A lone aspartate, set on a helix just past a proline-bearing loop, is the only acidic residue in this site on a bacterial mobile element protein. The binder is a nanobody. All structures and binding outcomes here come from a model's predictions, and none has been measured.

Target: MKTPLFVRPLTDADHDALTSGLRSSDAFTLRRCQIVLASSRGEHASAIARQLGCSEQGVRNAIAAFNRAGTAALARRSSRPATPASYRSSPPPCGNVRDAA

Starting nanobody: QVQLQESGGGLVQAGGSLRLSCAASGSIFIIDAAGWYRQAPGKEREFVATISRSGSTGYADSVKGRFTISRDNAKNTVYLQMNSLKPEDTAVYYCAVVVKYRSSPTPADQYWGQGTQVTVSS

A model of the two together, with the target as the first chain:
């Protein structure tokens, strides 16, 4: 499906949540807020990826997740049981998930 | 469900003006945010303008000062006033809306129009 690769129009509530997330101590939330806000200004995914130092596909995944789930996409989705924080071995990329499924 | 009807496109000479309309119909809802996007042949779709429920607006750099997005809440309609049109503005223009249903606490739904052609000749 050829959907546009921009974030959907942002509501006032979206703006509030995204702006608040720029102050998050969670790198996943911070990065997704940066991506969504940049996309809302018309920046293309390739430019966002270059600016933030992450993959273009990760940027596209973050935009798609926000378009599907709104502000719920700003929190990391975990399929693991609660684990020690020391197991976070790398900062999350731009939310890269398998898209072939 | 919400249905979007774009109108106001057509052929216009460079320097001219057009006003696009995007009327939303369907179930009882509020337009919580709206935007306009465009796609020229062989190019990726690009952002044009956005407006929130409170009236806050944003524009792509290529259209700032020439295009104005507005809304009429009583008519559930979003407009794009396009002035000083240039041949590079030639594209299919799509409106998108995010709606909030009065009876639903869930996140807002998004809807996209079918598009309306704008052709700017020199």
């Amino acid at each position: 499906m050829k959907t546009p690769l921009f974030v959907r129009p942002l509501t006032d509530a979206d703006h509030d949540a995204l702006t608040s997330g720029l102050r998050s101590s969670d790198a996943f939330t911070l990065r997704r807020c940066q991506i969504v806000l940049a996309s809302s200004r018309g920046e293309h995914a390739s430019a966002i990826a270059r600016q933030l130092g992450c993959s273009e596909q990760g940027v596209r995944n973050a935009i798609a997740a926000f378009n599907r789930a709104g502000t719920a996409a700003l929190a990391r989705r975990s399929s693991r049981p609660a684990t020690p924080a020391s197991y976070r071995s790398s900062p999350p990329p731009c939310g890269n998930v398998r898209d072939a499924a | 469900q919400v249905q979007l009807q774009e109108s106001g496109g057509g052929l216009v000479q460079a320097g001219g003006s057009l006003r696009l309309s995007c009327a939303a119909s369907g179930s009882i809802f509020i337009i919580d945010a709206a935007g306009w996007y465009r796609q020229a042949p062989g190019k990726e779709r690009e952002f044009v303008a956005t407006i929130s429920r409170s009236g806050s607006t944003g524009y792509a750099d290529s259209v700032k000062g020439r295009f104005t997005i507005s809304r009429d809440n009583a008519k559930n309609t979003v407009y794009l006033q396009m002035n000083s049109l240039k041949p590079e503005d030639t594209a299919v223009y799509y409106c998108a809306v995010v709606v909030k249903y009065r009876s639903s606490p869930t996140p807002a739904d998004q809807y996209w129009g079918q598009g309306t052609q704008v052709t700017v000749s020199s």

Numbering is sequential along each chain, not by an antibody scheme. Every edit is to the nanobody, and target residues are marked as such. Each round is made from, and compared with, the reference: the best design so far.

## Round 1: G35Y, S52A, S54P

G35 in CDR1 grazes target P9, while S52 and S54 in CDR2 hydrogen-bond to target D12. The binder is altered by G35Y, S52A and S54P, and its predicted grip is greatly loosened. No reliable pose emerges. Crowding at 35 and the lost serine hydroxyls are plausible causes, but cannot be separated.

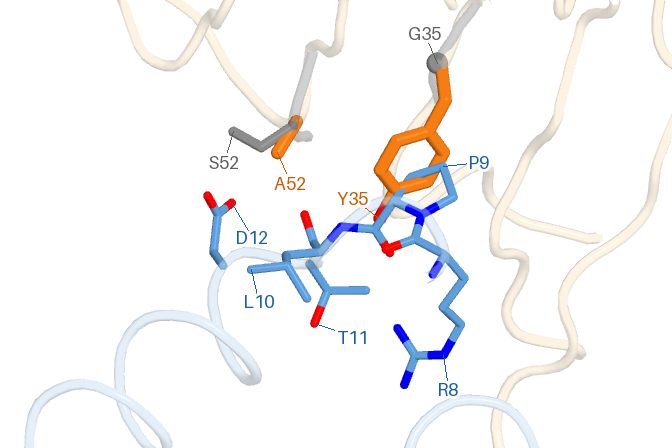
G35Y and S52A, overlaid on the earlier pose near target P9 and D12, with old side chains gray, new ones orange and target residues blue. Dashes in these pictures mark polar contacts in a single prediction; the text follows the consensus of the predictions, so the two can differ.

## Round 2: A33S

A33 in CDR1 rests against target P9 and T11. If we introduce A33S, what we see is looser predicted binding. The serine keeps those contacts and adds a hydrogen bond to the backbone of target P9, which perhaps fails to repay the cost of taking a hydroxyl out of water.

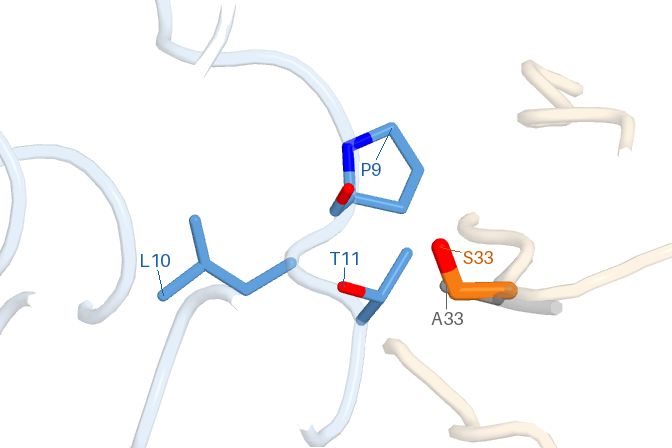
A33S beside target P9, L10 and T11.

## Round 3: S52T, S54N, V98K

S52 and S54 hold target D12, and V98 in CDR3 lies against target R8 and P9. Per the model, S52T, S54N and V98K together probably lower affinity sharply. The hydrogen bonds to target D12 survive, but K98 loses target P9 and brings a positive charge beside target R8. That makes it a suspect, though an unproven one.

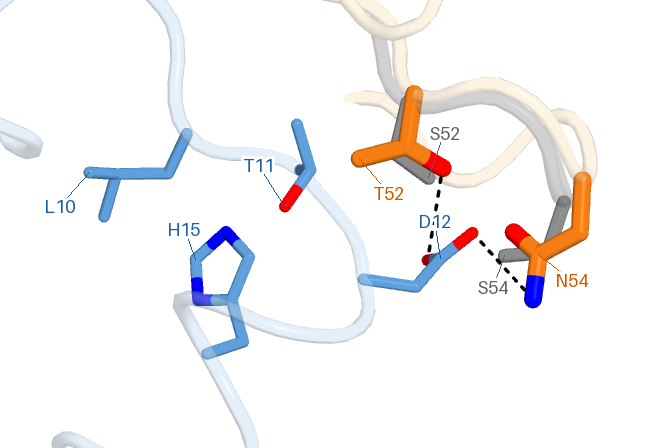
S52T and S54N near target D12 and H15.

## Round 4: A33V

The methyl of A33 meets target P9 and T11. Carrying A33V, the modelled complex appears far less stable than the reference. The binder has no dependable placement, suggesting too little room for a branched side chain.

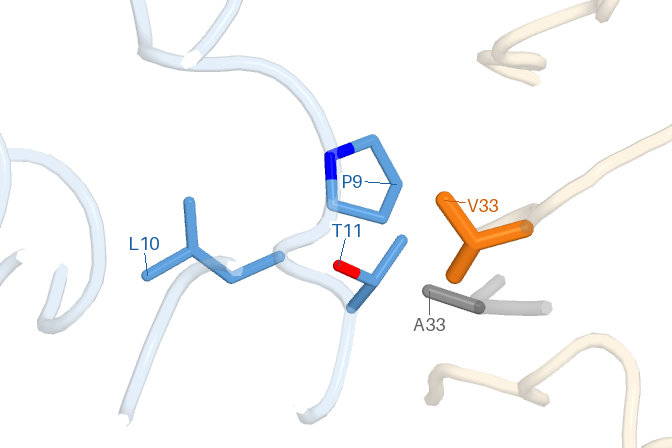
A33V beside target P9, L10 and T11.

## Round 5: D32Q

D32 in CDR1 leans on target T11. Introduced into this binder, D32Q is a neutral change for predicted binding, and the reference stands. Glutamine makes the same contact, so the negative charge seems dispensable.

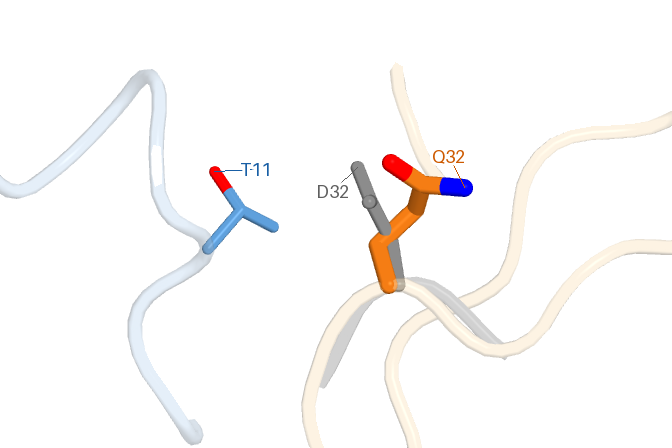
D32Q beside target T11.

## Round 6: G35D, Q110K

G35 skims target P9, while Q110 in CDR3 contacts target R8 and hydrogen-bonds to the backbone of target N67. If you make G35D and Q110K, predicted binding goes down steeply. The model cannot settle on a pose. An acid against proline, or a lysine beside arginine, could each be responsible.

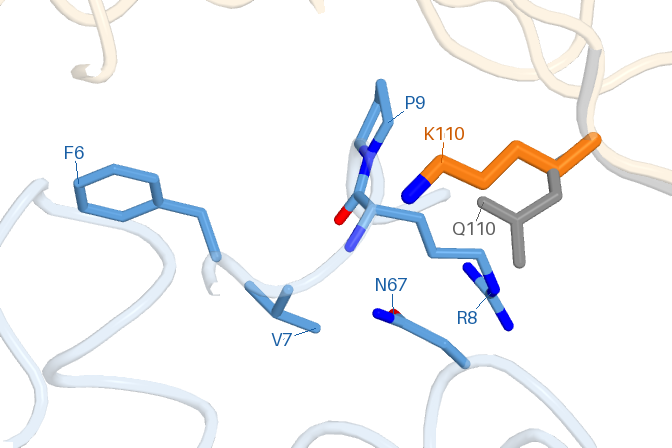
Q110K, overlaid on the earlier pose near target R8 and N67.

## Round 7: S52Y

The S52 hydroxyl bonds to target D12. The binder is altered by S52Y, and its predicted grip is loosened. The ring spreads over target L10, T11, D12 and H15, but the hydrogen bond is gone. Wider contact apparently cannot replace a well-placed partner for the carboxylate.

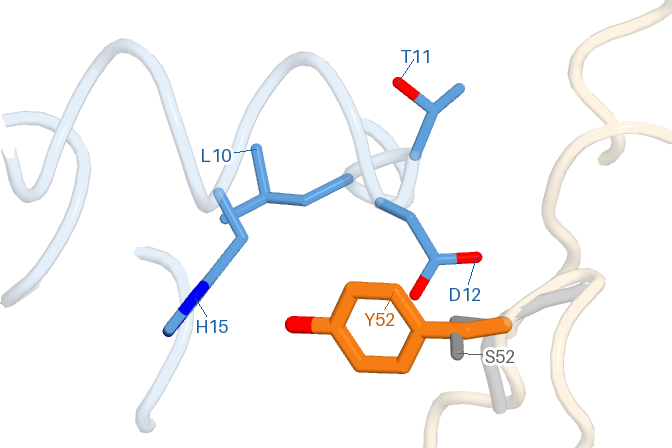
S52Y with target L10, T11, D12 and H15.

## Round 8: A33G, S54Q, V98L

A33 and V98 both contact target P9, and S54 bonds to target D12. If we introduce A33G, S54Q and V98L, we see much looser predicted binding. No trustworthy pose remains. Removing a methyl and lengthening the other side chains may spoil a close fit, but no single edit can be blamed.

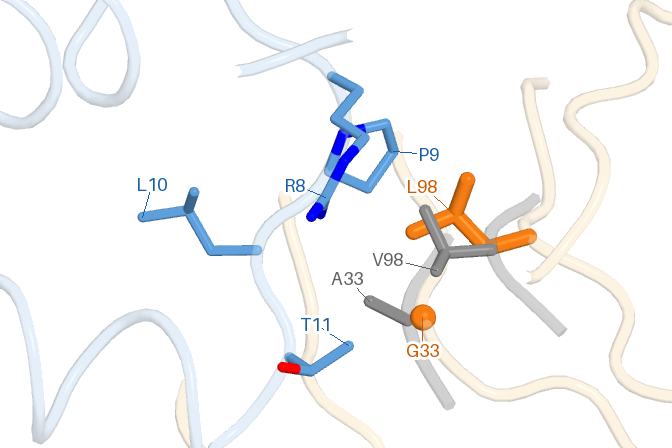
V98L and A33G near target R8, P9 and T11.

## Round 9: A33S, V99P, A108M

A33 sits against target P9 and T11, while V99 and A108 in CDR3 have no lasting target contact. Per the model, A33S, V99P and A108M together probably boost affinity, and this variant becomes the reference.

S33 again bonds to the backbone of target P9, M108 brushes target R8 and N67, and P99 stays clear. Nearby contacts shift: Q110 reaches target P9 as A96 leaves it, and Y37 and Q110 lose their hydrogen bonds to the target backbone. Since A33S alone was unfavorable, the CDR3 edits likely matter, perhaps by stiffening or reseating the loop. Their individual shares are unknown.

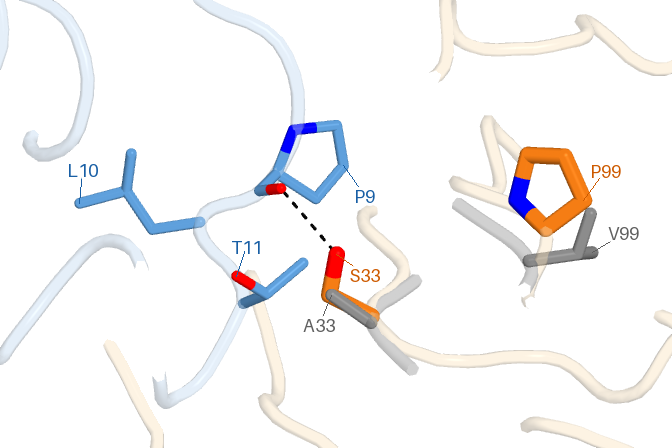
A33S and V99P, shown with target P9, L10 and T11.

## Round 10: G58I

G58 in CDR2 makes no steady contact with the target. Carrying G58I, the modelled complex appears more stable than the reference, and the edit is kept. Isoleucine lies against target R41, and T50 in CDR2 now meets target P9. Arginine has a hydrocarbon stem beneath its charged tip, which plausibly suits a nonpolar neighbor.

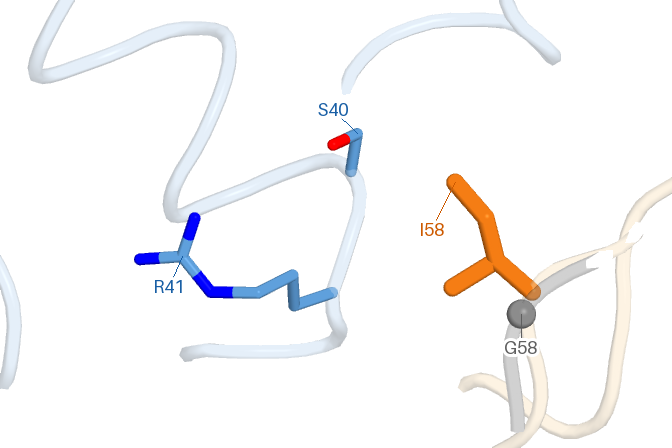
G58I beside target S40 and R41.

## Round 11: I28T, S56N

Neither I28 in CDR1 nor S56 in CDR2 consistently touches the target. Introduced together, I28T and S56N are an improvement for predicted binding, and both pass into the reference. T28 stays off the interface and N56 only grazes target H15, so the contacts do little to explain the gain.

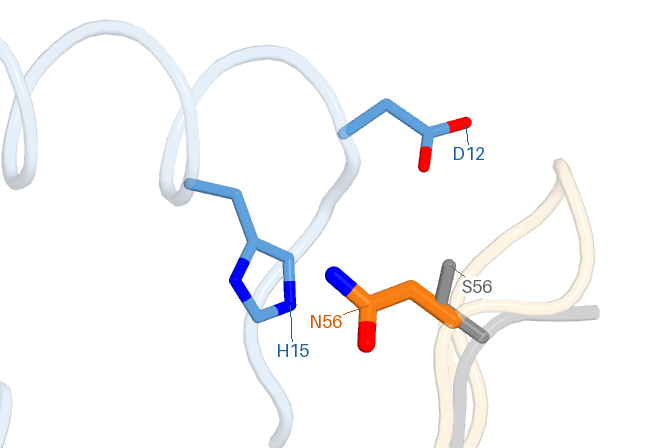
S56N near target D12 and H15.

## Round 12: D109Y

In the reference, D109 in CDR3 rests against target N67. If you make D109Y, predicted binding stays put, and the edit is not kept. Tyrosine just brushes target M1 and N67, suggesting a tolerant edge of the interface.

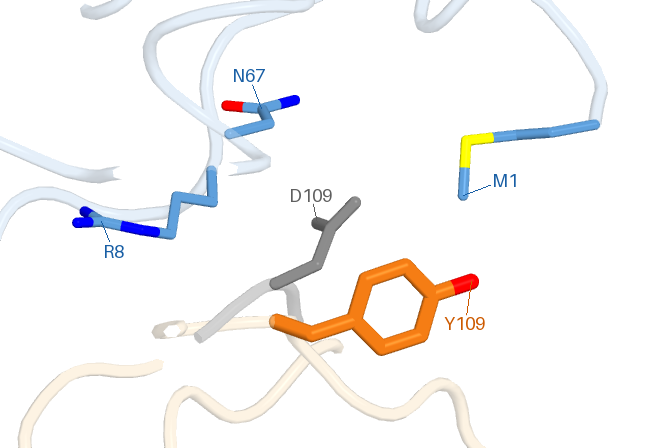
D109Y with target M1, R8 and N67.

## Round 13: I58V

I58 lies along target R41. The binder is altered by I58V, and its predicted grip is loosened. Valine, one carbon shorter, only skims target S40 and R41. As glycine also does less well than isoleucine, this position seems to reward reach.

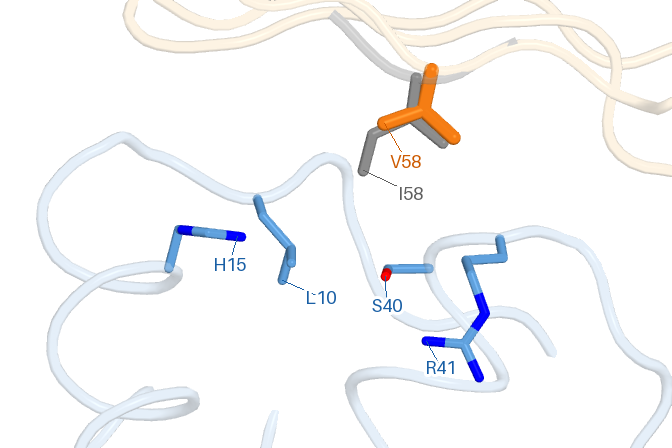
I58V near target S40 and R41.

## Round 14: S54P

S54 bonds to target D12 through its backbone and side chain. If we introduce S54P, we see looser predicted binding. Proline has neither a backbone NH nor a hydroxyl to donate, and it loses touch with the target. S52 and R53 move against target D12, with R53 forming a salt bridge, but this apparently does not compensate.

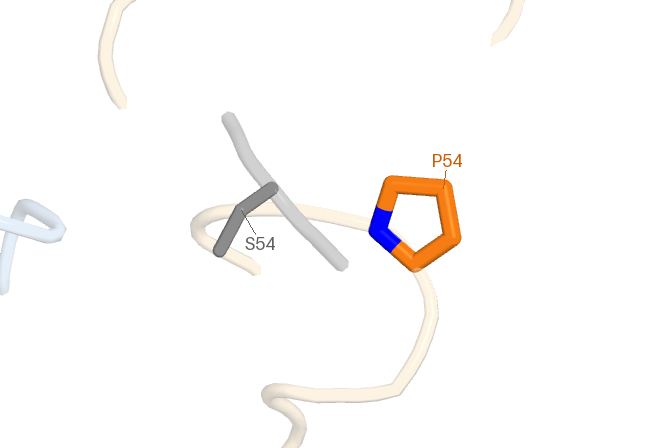
S54P, with the old binder overlaid on the new pose and no target residue near enough to draw.

## Round 15: S52F

S52 donates a hydrogen bond to target D12. Per the model, S52F probably lowers affinity severely. Like tyrosine, the ring covers target L10, T11, D12 and H15 without that bond. S33 and Y37 gain hydrogen bonds to the target backbone and A96 returns to target P9, yet these seem not to offset a nonpolar ring against a carboxylate.

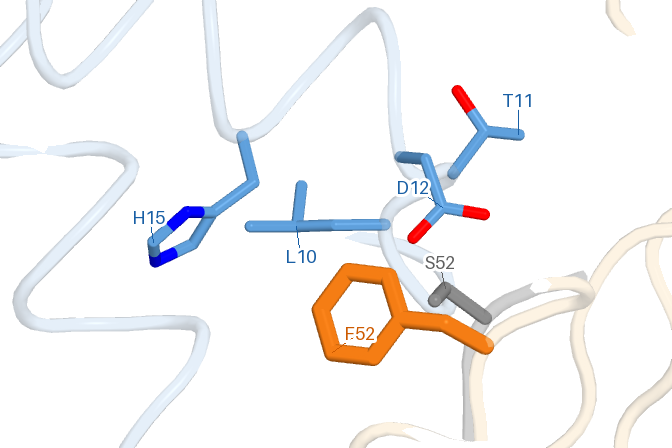
S52F with target L10, T11, D12 and H15.

## Round 16: A34E, T50P, S54D

A34 in CDR1 grazes target P9, T50 sits against it, and S54 bonds to target D12. Carrying A34E, T50P and S54D, the modelled complex appears far less stable than the reference. No credible pose is found. D54 could repel target D12, while E34 or P50 could disturb the nanobody's fold.

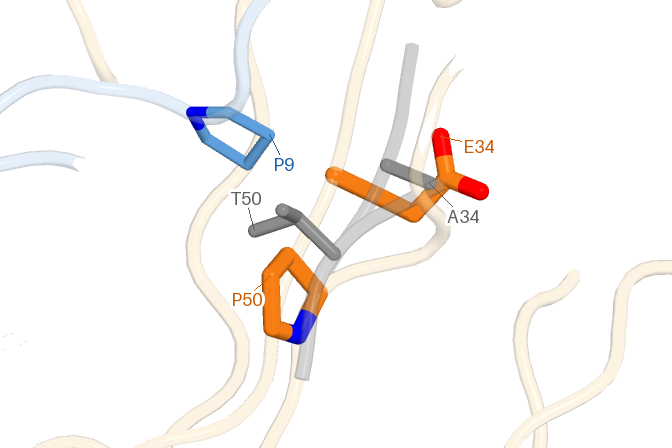
T50P and A34E near target P9.

## Round 17: D32T

D32 still leans on target T11. Introduced into this binder, D32T is a setback for predicted binding. Threonine makes only glancing contact. Since uncharged glutamine was tolerated earlier, the cause is more likely shorter reach or branching than lost charge.

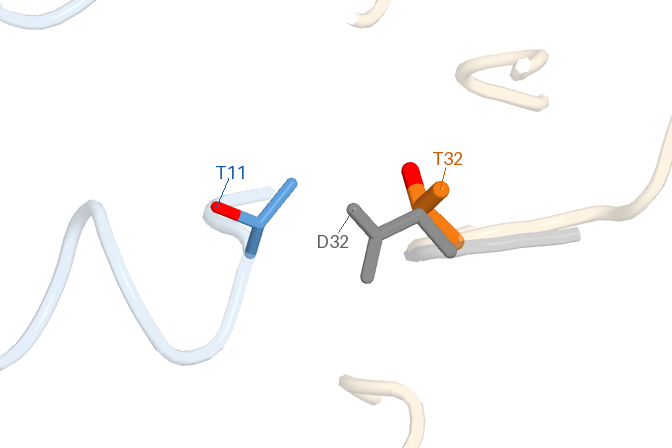
D32T beside target T11.

## Round 18: S54R, D109Y

S54 bonds to target D12, and D109 contacts target N67. If you make S54R and D109Y, predicted binding goes down. R54 keeps the backbone hydrogen bond and lies against target D12, but forms no side-chain hydrogen bond or salt bridge. Y109 skims target N67. With D109Y neutral alone, losing the serine hydroxyl is the likelier cause.

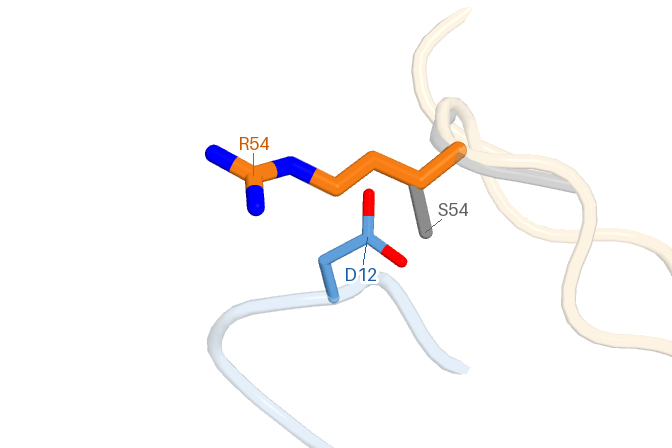
S54R beside target D12.

## Round 19: R102Y, D109Y

R102 in CDR3 has no regular target contact, while D109 rests on target N67. The binder is altered by R102Y and D109Y, and its predicted grip is loosened. Y102 remains off the interface and Y109 brushes target N67. Round 12 points suspicion at R102Y or the pairing, but the contacts offer no explanation.

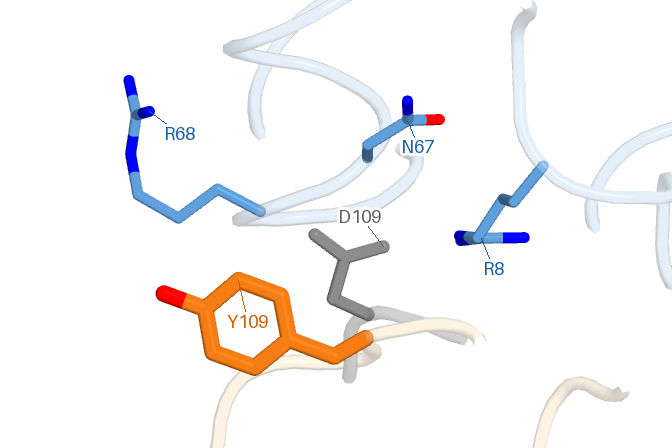
D109Y near target R8, N67 and R68.

## What the target wants

The best design is the reference from round 11, carrying I28T, A33S, S56N, G58I, V99P and A108M. It is predicted to bind far better than the start, with a confidently modelled interface.

Final nanobody: QVQLQESGGGLVQAGGSLRLSCAASGSTFIIDSAGWYRQAPGKEREFVATISRSGNTIYADSVKGRFTISRDNAKNTVYLQMNSLKPEDTAVYYCAVVPKYRSSPTPMDQYWGQGTQVTVSS

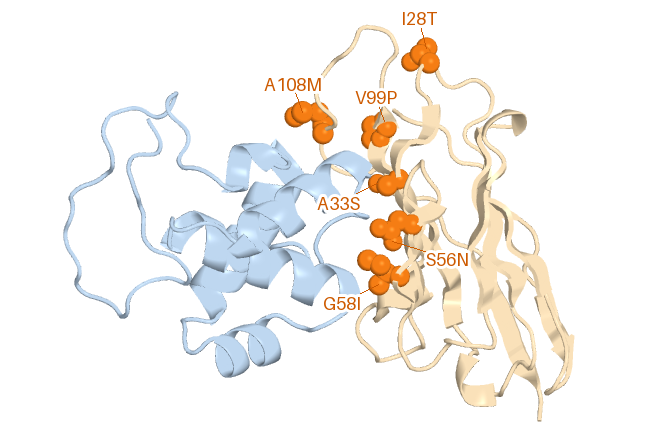
The final complex, with the target pale blue, the binder pale orange and side chains that differ from the start as orange spheres.

At target D12, the predictions favor small hydrogen-bond donors: serines at binder positions 52 and 54, with the backbone NH of 54 available. Around target R8, P9 and T11, they favor a close fit from V98, T50 and a small residue at 33, where serine helps the design only in company with P99 and M108, if at all. Aspartate or glutamine suits position 32.

Target R41 appears to want a nonpolar partner with isoleucine's reach at 58. Framework residues Y37 and F47 cover target F6, and F47 also meets target R41 and G42, though neither was varied. D109 and Q110 complete the interface at target N67 and R8.

The predictions argue against aromatic rings at 52, proline or arginine at 54, valine at 33 or 58, and threonine at 32. Lysines beside target R8 and larger residues at 35 also look risky, though they were tried only alongside other edits.